The starting design is a 73-residue helical minibinder set against a four helix bundle sensory module for signal transduction, from Pseudomonadota.

Target sequence: MKTFARWLRRNMLVPLLLVLGAGAAATIYQSMEIDALGYRQLQNAYKTGSSAFQARVAEAMQNGTVSRWERTALLRQYWSESHALAVELEVGEIAAERQALAALVGGQEGHS

Starting binder: HYAKKVKDLKKELKQLQAEIKSGGDPKEIIKKLKKLEKKIKKLIKETKEEPKEHKKAKNLLKNLELMIFFMEQ

A model of the two together, with the target as the first chain:
């Protein structure tokens, strides 16, 4: 009984750790901050997006940065409403683009 | 030389976006987008020694791949 239980624990741990490792890697990738182009895409979408879209962008920016997961979900919503994405060939530094998005979002919330 | 190619590829992308917005056939537009993707990837390889156009082509590819992703969903 004890030898069988040890065998099961050992043989199940390796496959379980591989699954958890792959899941952790995928989660880390999707949680990574977007690049400067991603922030510029959100800026352009925010300027022409619906009030509901703008509120979602503001919600995502509460933490100061936007993840890959969040950017994709936001731009999918924008795409479903407009079927357009602005094409930007040149973008600034990530900090500048992040700050520009934060400024757009902050302007909407004003002193109310 | 490469600046013109980047501009022409950007124009093609914008034209395909206009076709999407006007209600064009999604399957045909996806085929055109994937052909455009191959052209942009080739340009990225050709511009390895042209930093400005290389970066522009990579940014154009990022836009295009996101559009294809949304069209296929």
């Amino acid at each position: 009984m004890k030898t069988f239980a040890r065998w099961l624990r050992r043989n199940m741990l390796v496959p379980l750790l591989l699954v958890l490792g792959a899941g952790a890697a995928a989660t880390i990738y999707q949680s990574m901050e977007i690049d400067a182009l991603g922030y510029r895409q959100l800026q352009n979408a925010y300027k022409t997006g619906s009030s509901a879209f703008q509120a979602r962008v503001a919600e995502a920016m509460q933490n100061g940065t936007v993840s890959r997961w969040e950017r994709t979900a936001l731009l999918r919503q924008y795409w479903s409403e407009s079927h357009a994405l602005a094409v930007e060939l040149e973008v600034g530094e990530i900090a500048a683009e992040r700050q520009a998005l934060a400024a757009l979002v902050g302007g909407q919330e004003g002193h109310s | 030389h490469y600046a013109k190619k980047v501009k022409d590829l950007k124009k093609e992308l914008k034209q395909l976006q206009a076709e999407i917005k006007s209600g064009g056939d999604p399957k045909e537009i996806i085929k055109k987008l994937k052909k455009l993707e191959k052209k942009i990837k080739k340009l990225i390889k050709e511009t390895k020694e042209e930093p400005k156009e290389h970066k522009k082509a990579k940014n154009l590819l990022k836009n295009l791949e996101l559009m294809i992703f949304f069209m296929e969903q």

Binder helices 1 and 3 flank a target loop carrying Leu85, Val87 and Leu89. Near the end of helix 3, binder Phe70 sits among target Leu75, Arg76, Trp79 and Leu85, while binder Lys56 and Lys62 form salt bridges with target Glu90 and Asp35, respectively.

All structures and outcomes here come from computation, not from an assay. Each variant swaps binder residues in the template, the best design so far, and is compared with it.

## Positions 21 and 50

This variant swaps lysine 21 to arginine and glutamate 50 to aspartate. Lys21 grazes target Ser82, and Glu50 has no lasting contact. Predicted affinity rises, and both swaps enter the template. Arg21 rests against target His83 and hydrogen-bonds to its backbone, while binder Lys10 gains a backbone bond to target Val87. Arginine is the likelier contributor, since Asp50 stays off the interface.

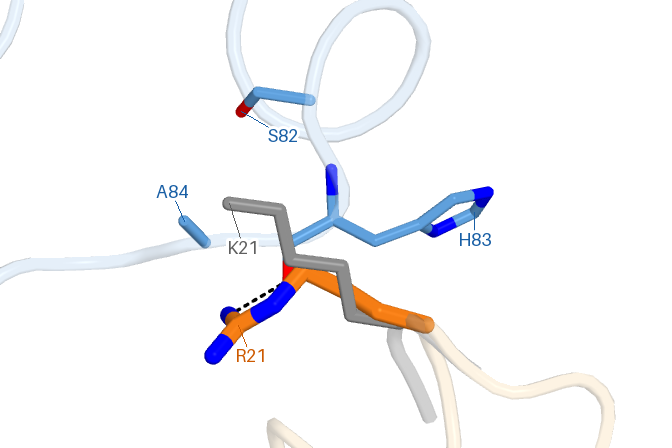
Lysine 21 to arginine, with the old side chain gray, the new one orange, and target Ser82, His83 and Ala84 blue. In every panel, a dashed line is a polar contact in that particular model; only those that persist from model to model count as bonds in the text.

## Positions 66 and 70

Leucine 66 to methionine and phenylalanine 70 to valine replace residues that both touch target Leu75 and Leu85. The variant scores below the template and is dropped. Neither new residue reaches Leu85, and Val70 also loses Leu75. Valine probably underfills the site, and new hydrogen bonds from binder Asn63 do not compensate.

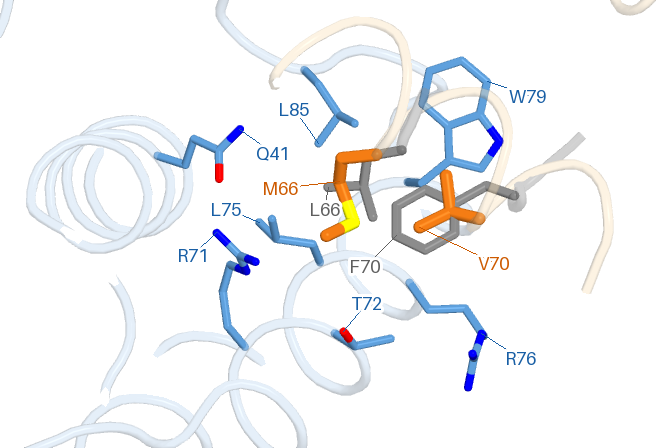
Phenylalanine 70 to valine and leucine 66 to methionine, near target Leu75, Trp79 and Leu85.

## Position 14

Lysine 14 to isoleucine changes a residue that only brushes target Val87. The swap is predicted to strengthen binding and is kept. Ile14 touches Val87 just as lightly, though binder Asn63 gains a hydrogen bond to target Gln41. A nonpolar neighbor may suit the valine, but the contacts explain little.

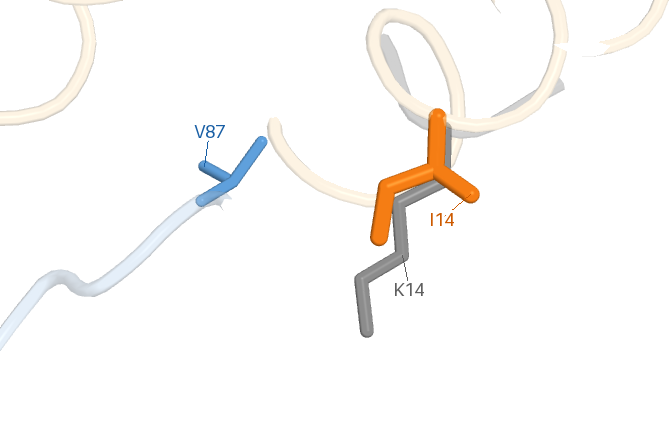
Lysine 14 to isoleucine beside target Val87.

## Positions 10 and 70

Lysine 10 to phenylalanine comes with phenylalanine 70 to glutamine. Lys10 lies along target Val87 and Leu89, and Phe70 fills the site by target Trp79. The predicted effect is strongly negative, so the template stands. The binder cannot be placed reliably, leaving new contacts unknown. Losing either Phe70's ring or Lys10's backbone bond could be responsible.

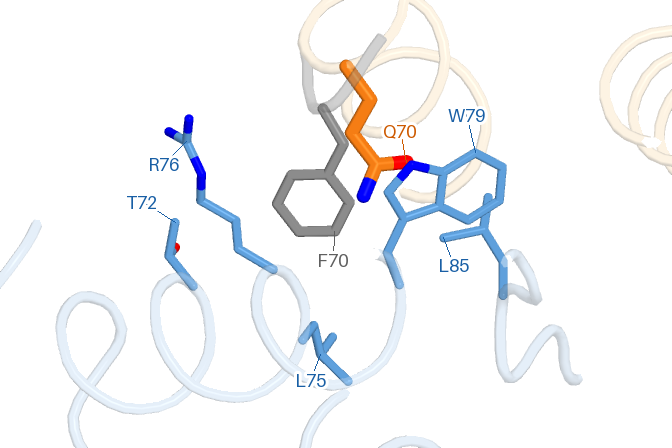
Phenylalanine 70 to glutamine, with target Leu75, Arg76, Trp79 and Leu85.

## Positions 1 and 69

The swaps are histidine 1 to serine and phenylalanine 69 to methionine. His1 has no stable partner, while Phe69 leans on target Arg76. The variant scores above the template and replaces it. Ser1 remains free and Met69 only skims target Thr72 and Arg76, so the contacts do not explain the gain.

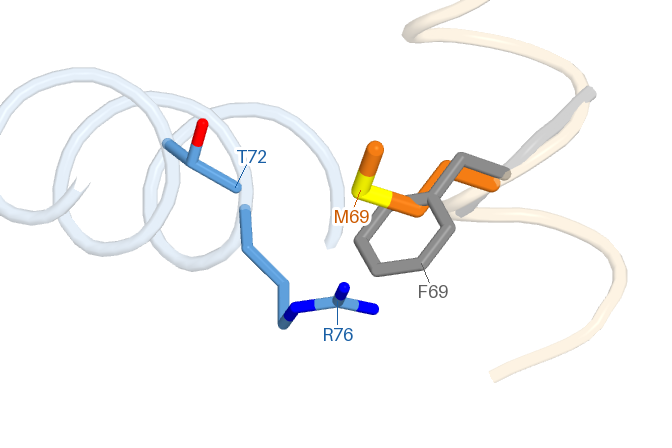
Phenylalanine 69 to methionine near target Thr72 and Arg76.

## Positions 17 and 70

Glutamine 17 to aspartate is paired with phenylalanine 70 to tyrosine. Both old residues touch target Trp79, and Gln17 hydrogen-bonds to the backbone of target Leu85. Predicted affinity falls sharply, and neither swap is kept. Asp17 loses that bond, and Tyr70 holds only Trp79. Aspartate may be too short, and tyrosine's hydroxyl may fit poorly in a largely nonpolar site.

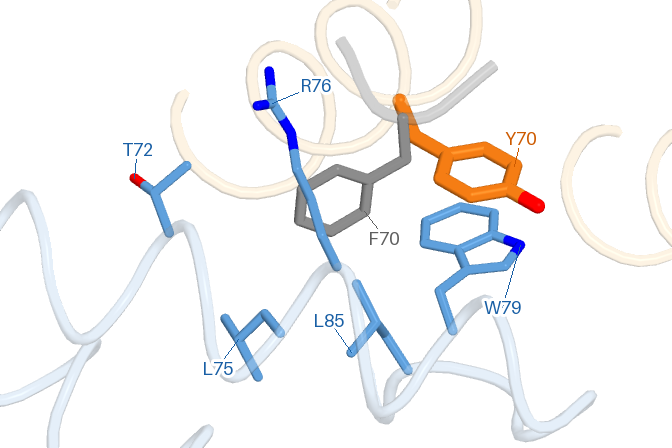
Phenylalanine 70 to tyrosine, with target Leu75, Trp79 and Leu85.

## Positions 63, 66 and 73

This variant swaps asparagine 63 to isoleucine, leucine 66 to glutamine and glutamine 73 to aspartate. Asn63 bonds to target Gln41 and touches Val87; Leu66 lightly meets target Gln41, Leu75 and Leu85; Gln73 grazes target Arg76. The predicted effect is positive, and all three carry forward.

Ile63 nestles among target Leu37, Leu85 and Val87, Gln66 takes over the hydrogen bond to Gln41, and Asp73 forms a salt bridge with Arg76. Together they seem to add nonpolar contact while keeping Gln41 satisfied, though no swap is isolated.

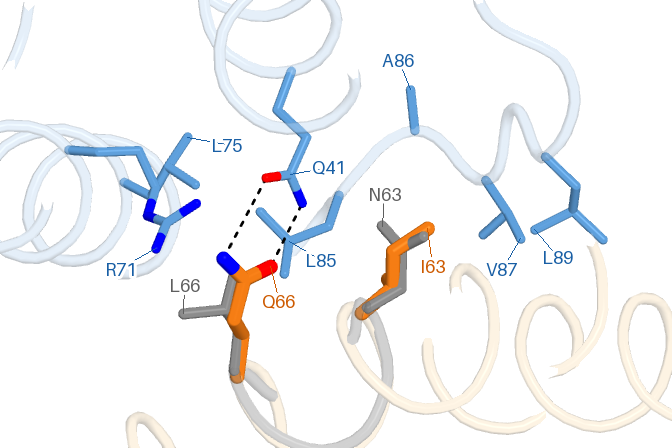
Asparagine 63 to isoleucine and leucine 66 to glutamine, near target Gln41, Leu85 and Val87.

## Positions 17, 60 and 71

Glutamine 17 to tyrosine joins leucine 60 to tryptophan and methionine 71 to phenylalanine. On the target, Gln17 bonds to the Leu85 backbone, Leu60 meets Leu89, and Met71 meets Trp79. The variant scores far below the template and is discarded. No dependable bound structure emerges; the larger aromatic side chains may crowd the interface.

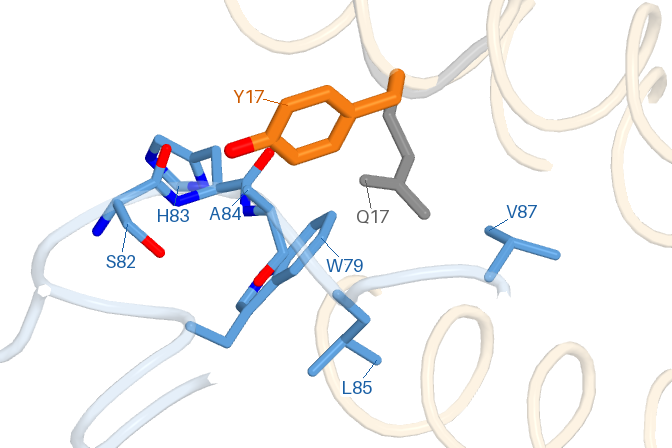
Glutamine 17 to tyrosine, overlaid on the earlier design's pose, near target Trp79, Ala84 and Leu85.

## Position 59

Asparagine 59 to aspartate alters a residue that touches target Leu37 and Leu89 and bonds to the latter's backbone. Predicted affinity is about the same, and the template stays. Asp59 keeps Leu37, loses Leu89 and sits near the like charge of target Asp35. These changes look unfavorable, so the contacts leave the tolerance unexplained.

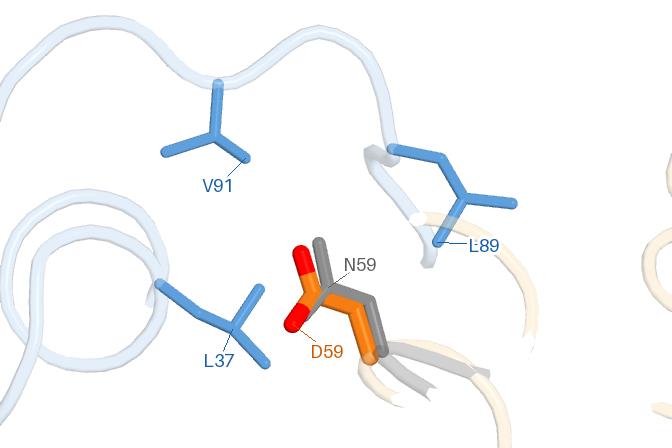
Asparagine 59 to aspartate near target Leu37, Leu89 and Val91.

## Positions 59 and 70

The swaps are asparagine 59 to isoleucine, beside target Leu37 and Leu89, and phenylalanine 70 to aspartate, in the site around target Trp79. The pair is predicted to weaken binding greatly and is dropped. Ile59 keeps both leucines but lacks the backbone bond. Asp70 forms a salt bridge with target Arg76 yet loses Leu75 and Leu85, suggesting that a charge pair cannot replace the ring's nonpolar contact.

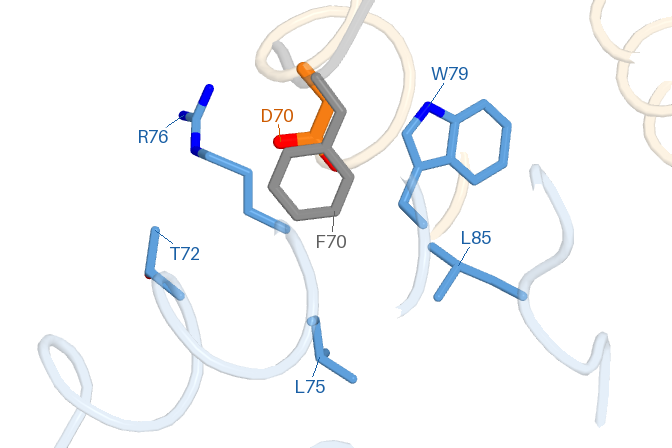
Phenylalanine 70 to aspartate, with target Leu75, Arg76, Trp79 and Leu85.

## Positions 31, 67 and 71

Lysine 31 to arginine accompanies methionine 67 to valine and methionine 71 to alanine. Lys31 is off the interface, and both methionines touch target Trp79. The variant scores about level with the template, which stays. Val67 reaches target Leu85 as well as Trp79, perhaps offsetting Ala71's faint contact with that ring.

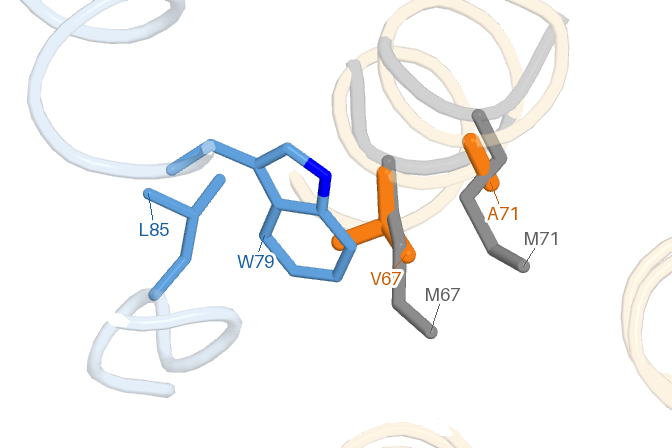
Methionine 67 to valine and methionine 71 to alanine, beside target Trp79 and Leu85.

## Position 52

Lysine 52 to tyrosine replaces a salt-bridge partner of target Glu90. The predicted effect is neutral, and the swap is not adopted. Tyr52 lies against Glu90 and hydrogen-bonds to it, apparently a fair trade for the charge pair.

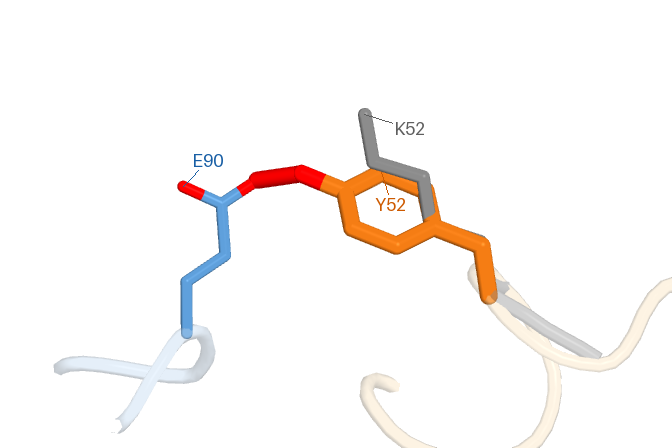
Lysine 52 to tyrosine beside target Glu90.

## Positions 62 and 66

This variant swaps lysine 62 to histidine and glutamine 66 to isoleucine. Lys62 pairs with target Asp35, and Gln66 bonds to target Gln41. Predicted affinity falls, leaving the template unchanged. Both polar links vanish, and Ile66 meets target Leu85 while binder Gln17 and Ile63 lose their packing against it. The lost links or the rearranged packing could account for the drop.

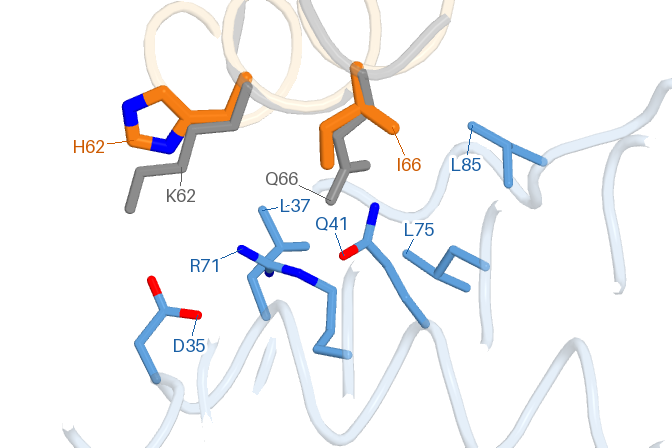
Glutamine 66 to isoleucine and lysine 62 to histidine, near target Asp35, Gln41 and Leu85.

## Positions 10, 62 and 67

Lysine 10 to methionine, lysine 62 to serine and methionine 67 to valine replace residues that engage the target's Val87 backbone, Asp35 and Trp79, respectively. Predicted affinity hardly moves, and the template stays. The backbone bond and salt bridge disappear, but Met10 still covers target Val87 and Leu89, and Val67 adds target Leu85. Nonpolar contact may matter more here than those polar links.

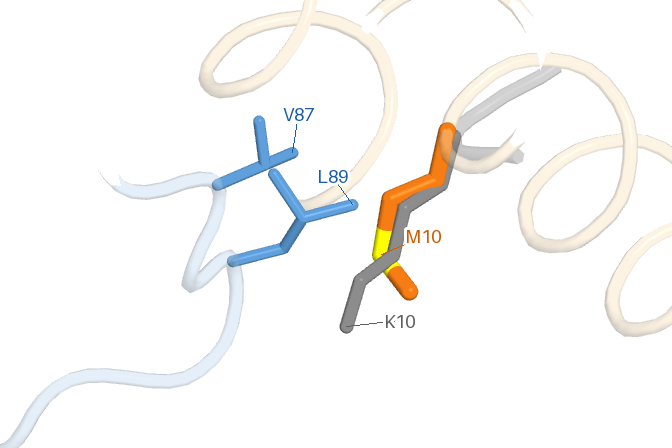
Lysine 10 to methionine beside target Val87 and Leu89.

## Positions 17, 71 and 73

The swaps are glutamine 17 to tyrosine, methionine 71 to asparagine and aspartate 73 to tryptophan. The old residues engage the target's Leu85 backbone, Trp79 and Arg76, respectively. The predicted effect is large and negative, so none is kept. Tyr17 bonds to the backbone of target Ser82 instead, Asn71 loses steady contact, and Trp73 meets Arg76 without a salt bridge. Binder Leu13 and Ile20 also lose their packing, suggesting that tyrosine displaces helix 1.

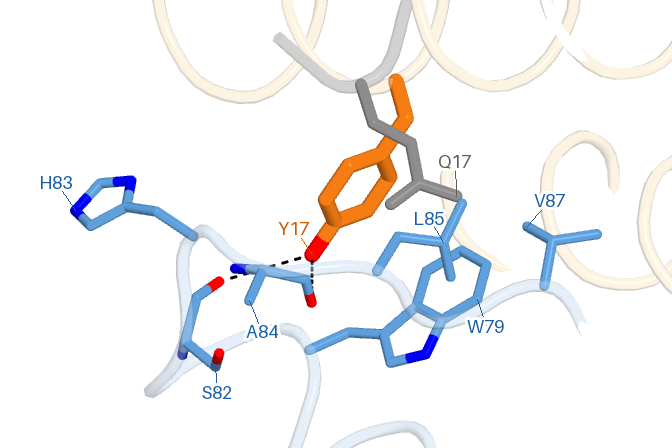
Glutamine 17 to tyrosine near target Trp79, Ser82, His83 and Leu85.

## Positions 69 and 73

Methionine 69 to phenylalanine and aspartate 73 to glutamine restore starting residues. Met69 touches target Thr72, and Asp73 pairs with target Arg76. Predicted binding is essentially unchanged, as is the template. Phe69 skims both target residues, and Gln73 meets Arg76 without a salt bridge, which suggests that bridge is dispensable.

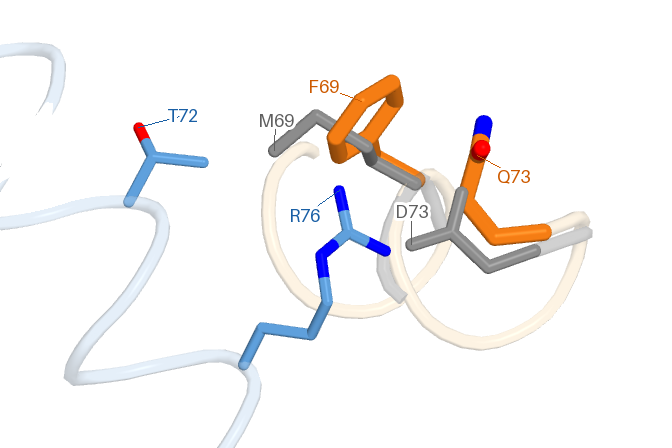
Aspartate 73 to glutamine and methionine 69 to phenylalanine, near target Thr72 and Arg76.

## Positions 17, 21 and 59

Glutamine 17 to tryptophan, arginine 21 to tyrosine and asparagine 59 to leucine replace residues bonded to the target backbone at Leu85, His83 and Leu89, respectively. Predicted affinity falls steeply, and the template stands. The original bonds are lost, although Trp17 makes its own to His83 and Leu59 reaches target Val91. Binder Ile20 again loses target Trp79 and His83, consistent with a bulky residue 17 pushing its neighbor away.

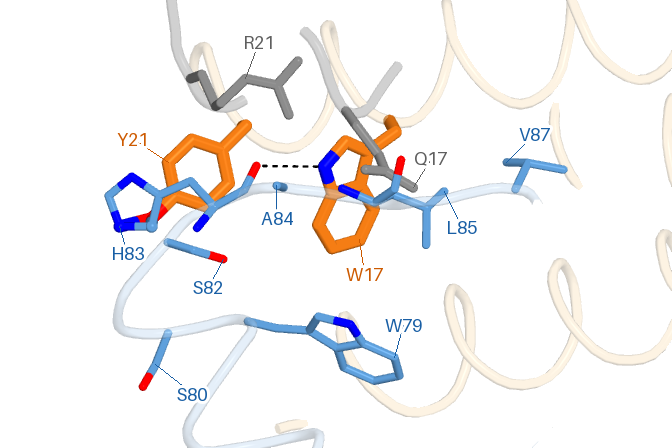
Glutamine 17 to tryptophan and arginine 21 to tyrosine, near target Trp79, His83 and Leu85.

## What this target wants

The best design is the template formed by the swaps at 63, 66 and 73, which also carries Ser1, Ile14, Arg21, Asp50 and Met69. It scores far above the start, with a confidently predicted interface.

Final binder: SYAKKVKDLKKELIQLQAEIRSGGDPKEIIKKLKKLEKKIKKLIKETKEDPKEHKKAKNLLKILEQMIMFMED

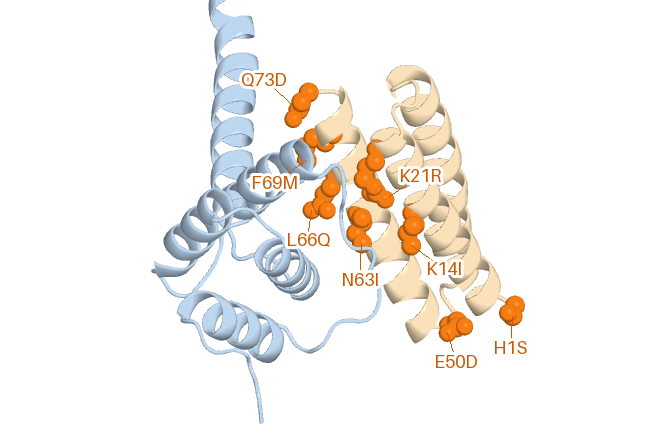
The final complex, with the target pale blue, the binder pale orange and side chains that differ from the start as orange spheres.

The predictions favor a binder that covers the target's nonpolar patch and hydrogen-bonds to the backbone of the adjoining loop. Binder Phe70 suits the site around target Leu75, Trp79 and Leu85, while a slender, polar Gln17 reaches the Leu85 backbone. Every variant replacing either scores lower, although each includes other swaps. Also favored are binder Ile14 near target Val87, Arg21 at target His83, and the combination of nonpolar Ile63 with Gln66 bonded to target Gln41.

The salt bridges from binder positions 52, 62 and 73 appear replaceable, and smaller nonpolar residues are tolerated together at 67 and 71. The predictions argue against small or more polar residues at 70, aspartate or bulky aromatics at 17, and removing the polar links at 62 and 66 together.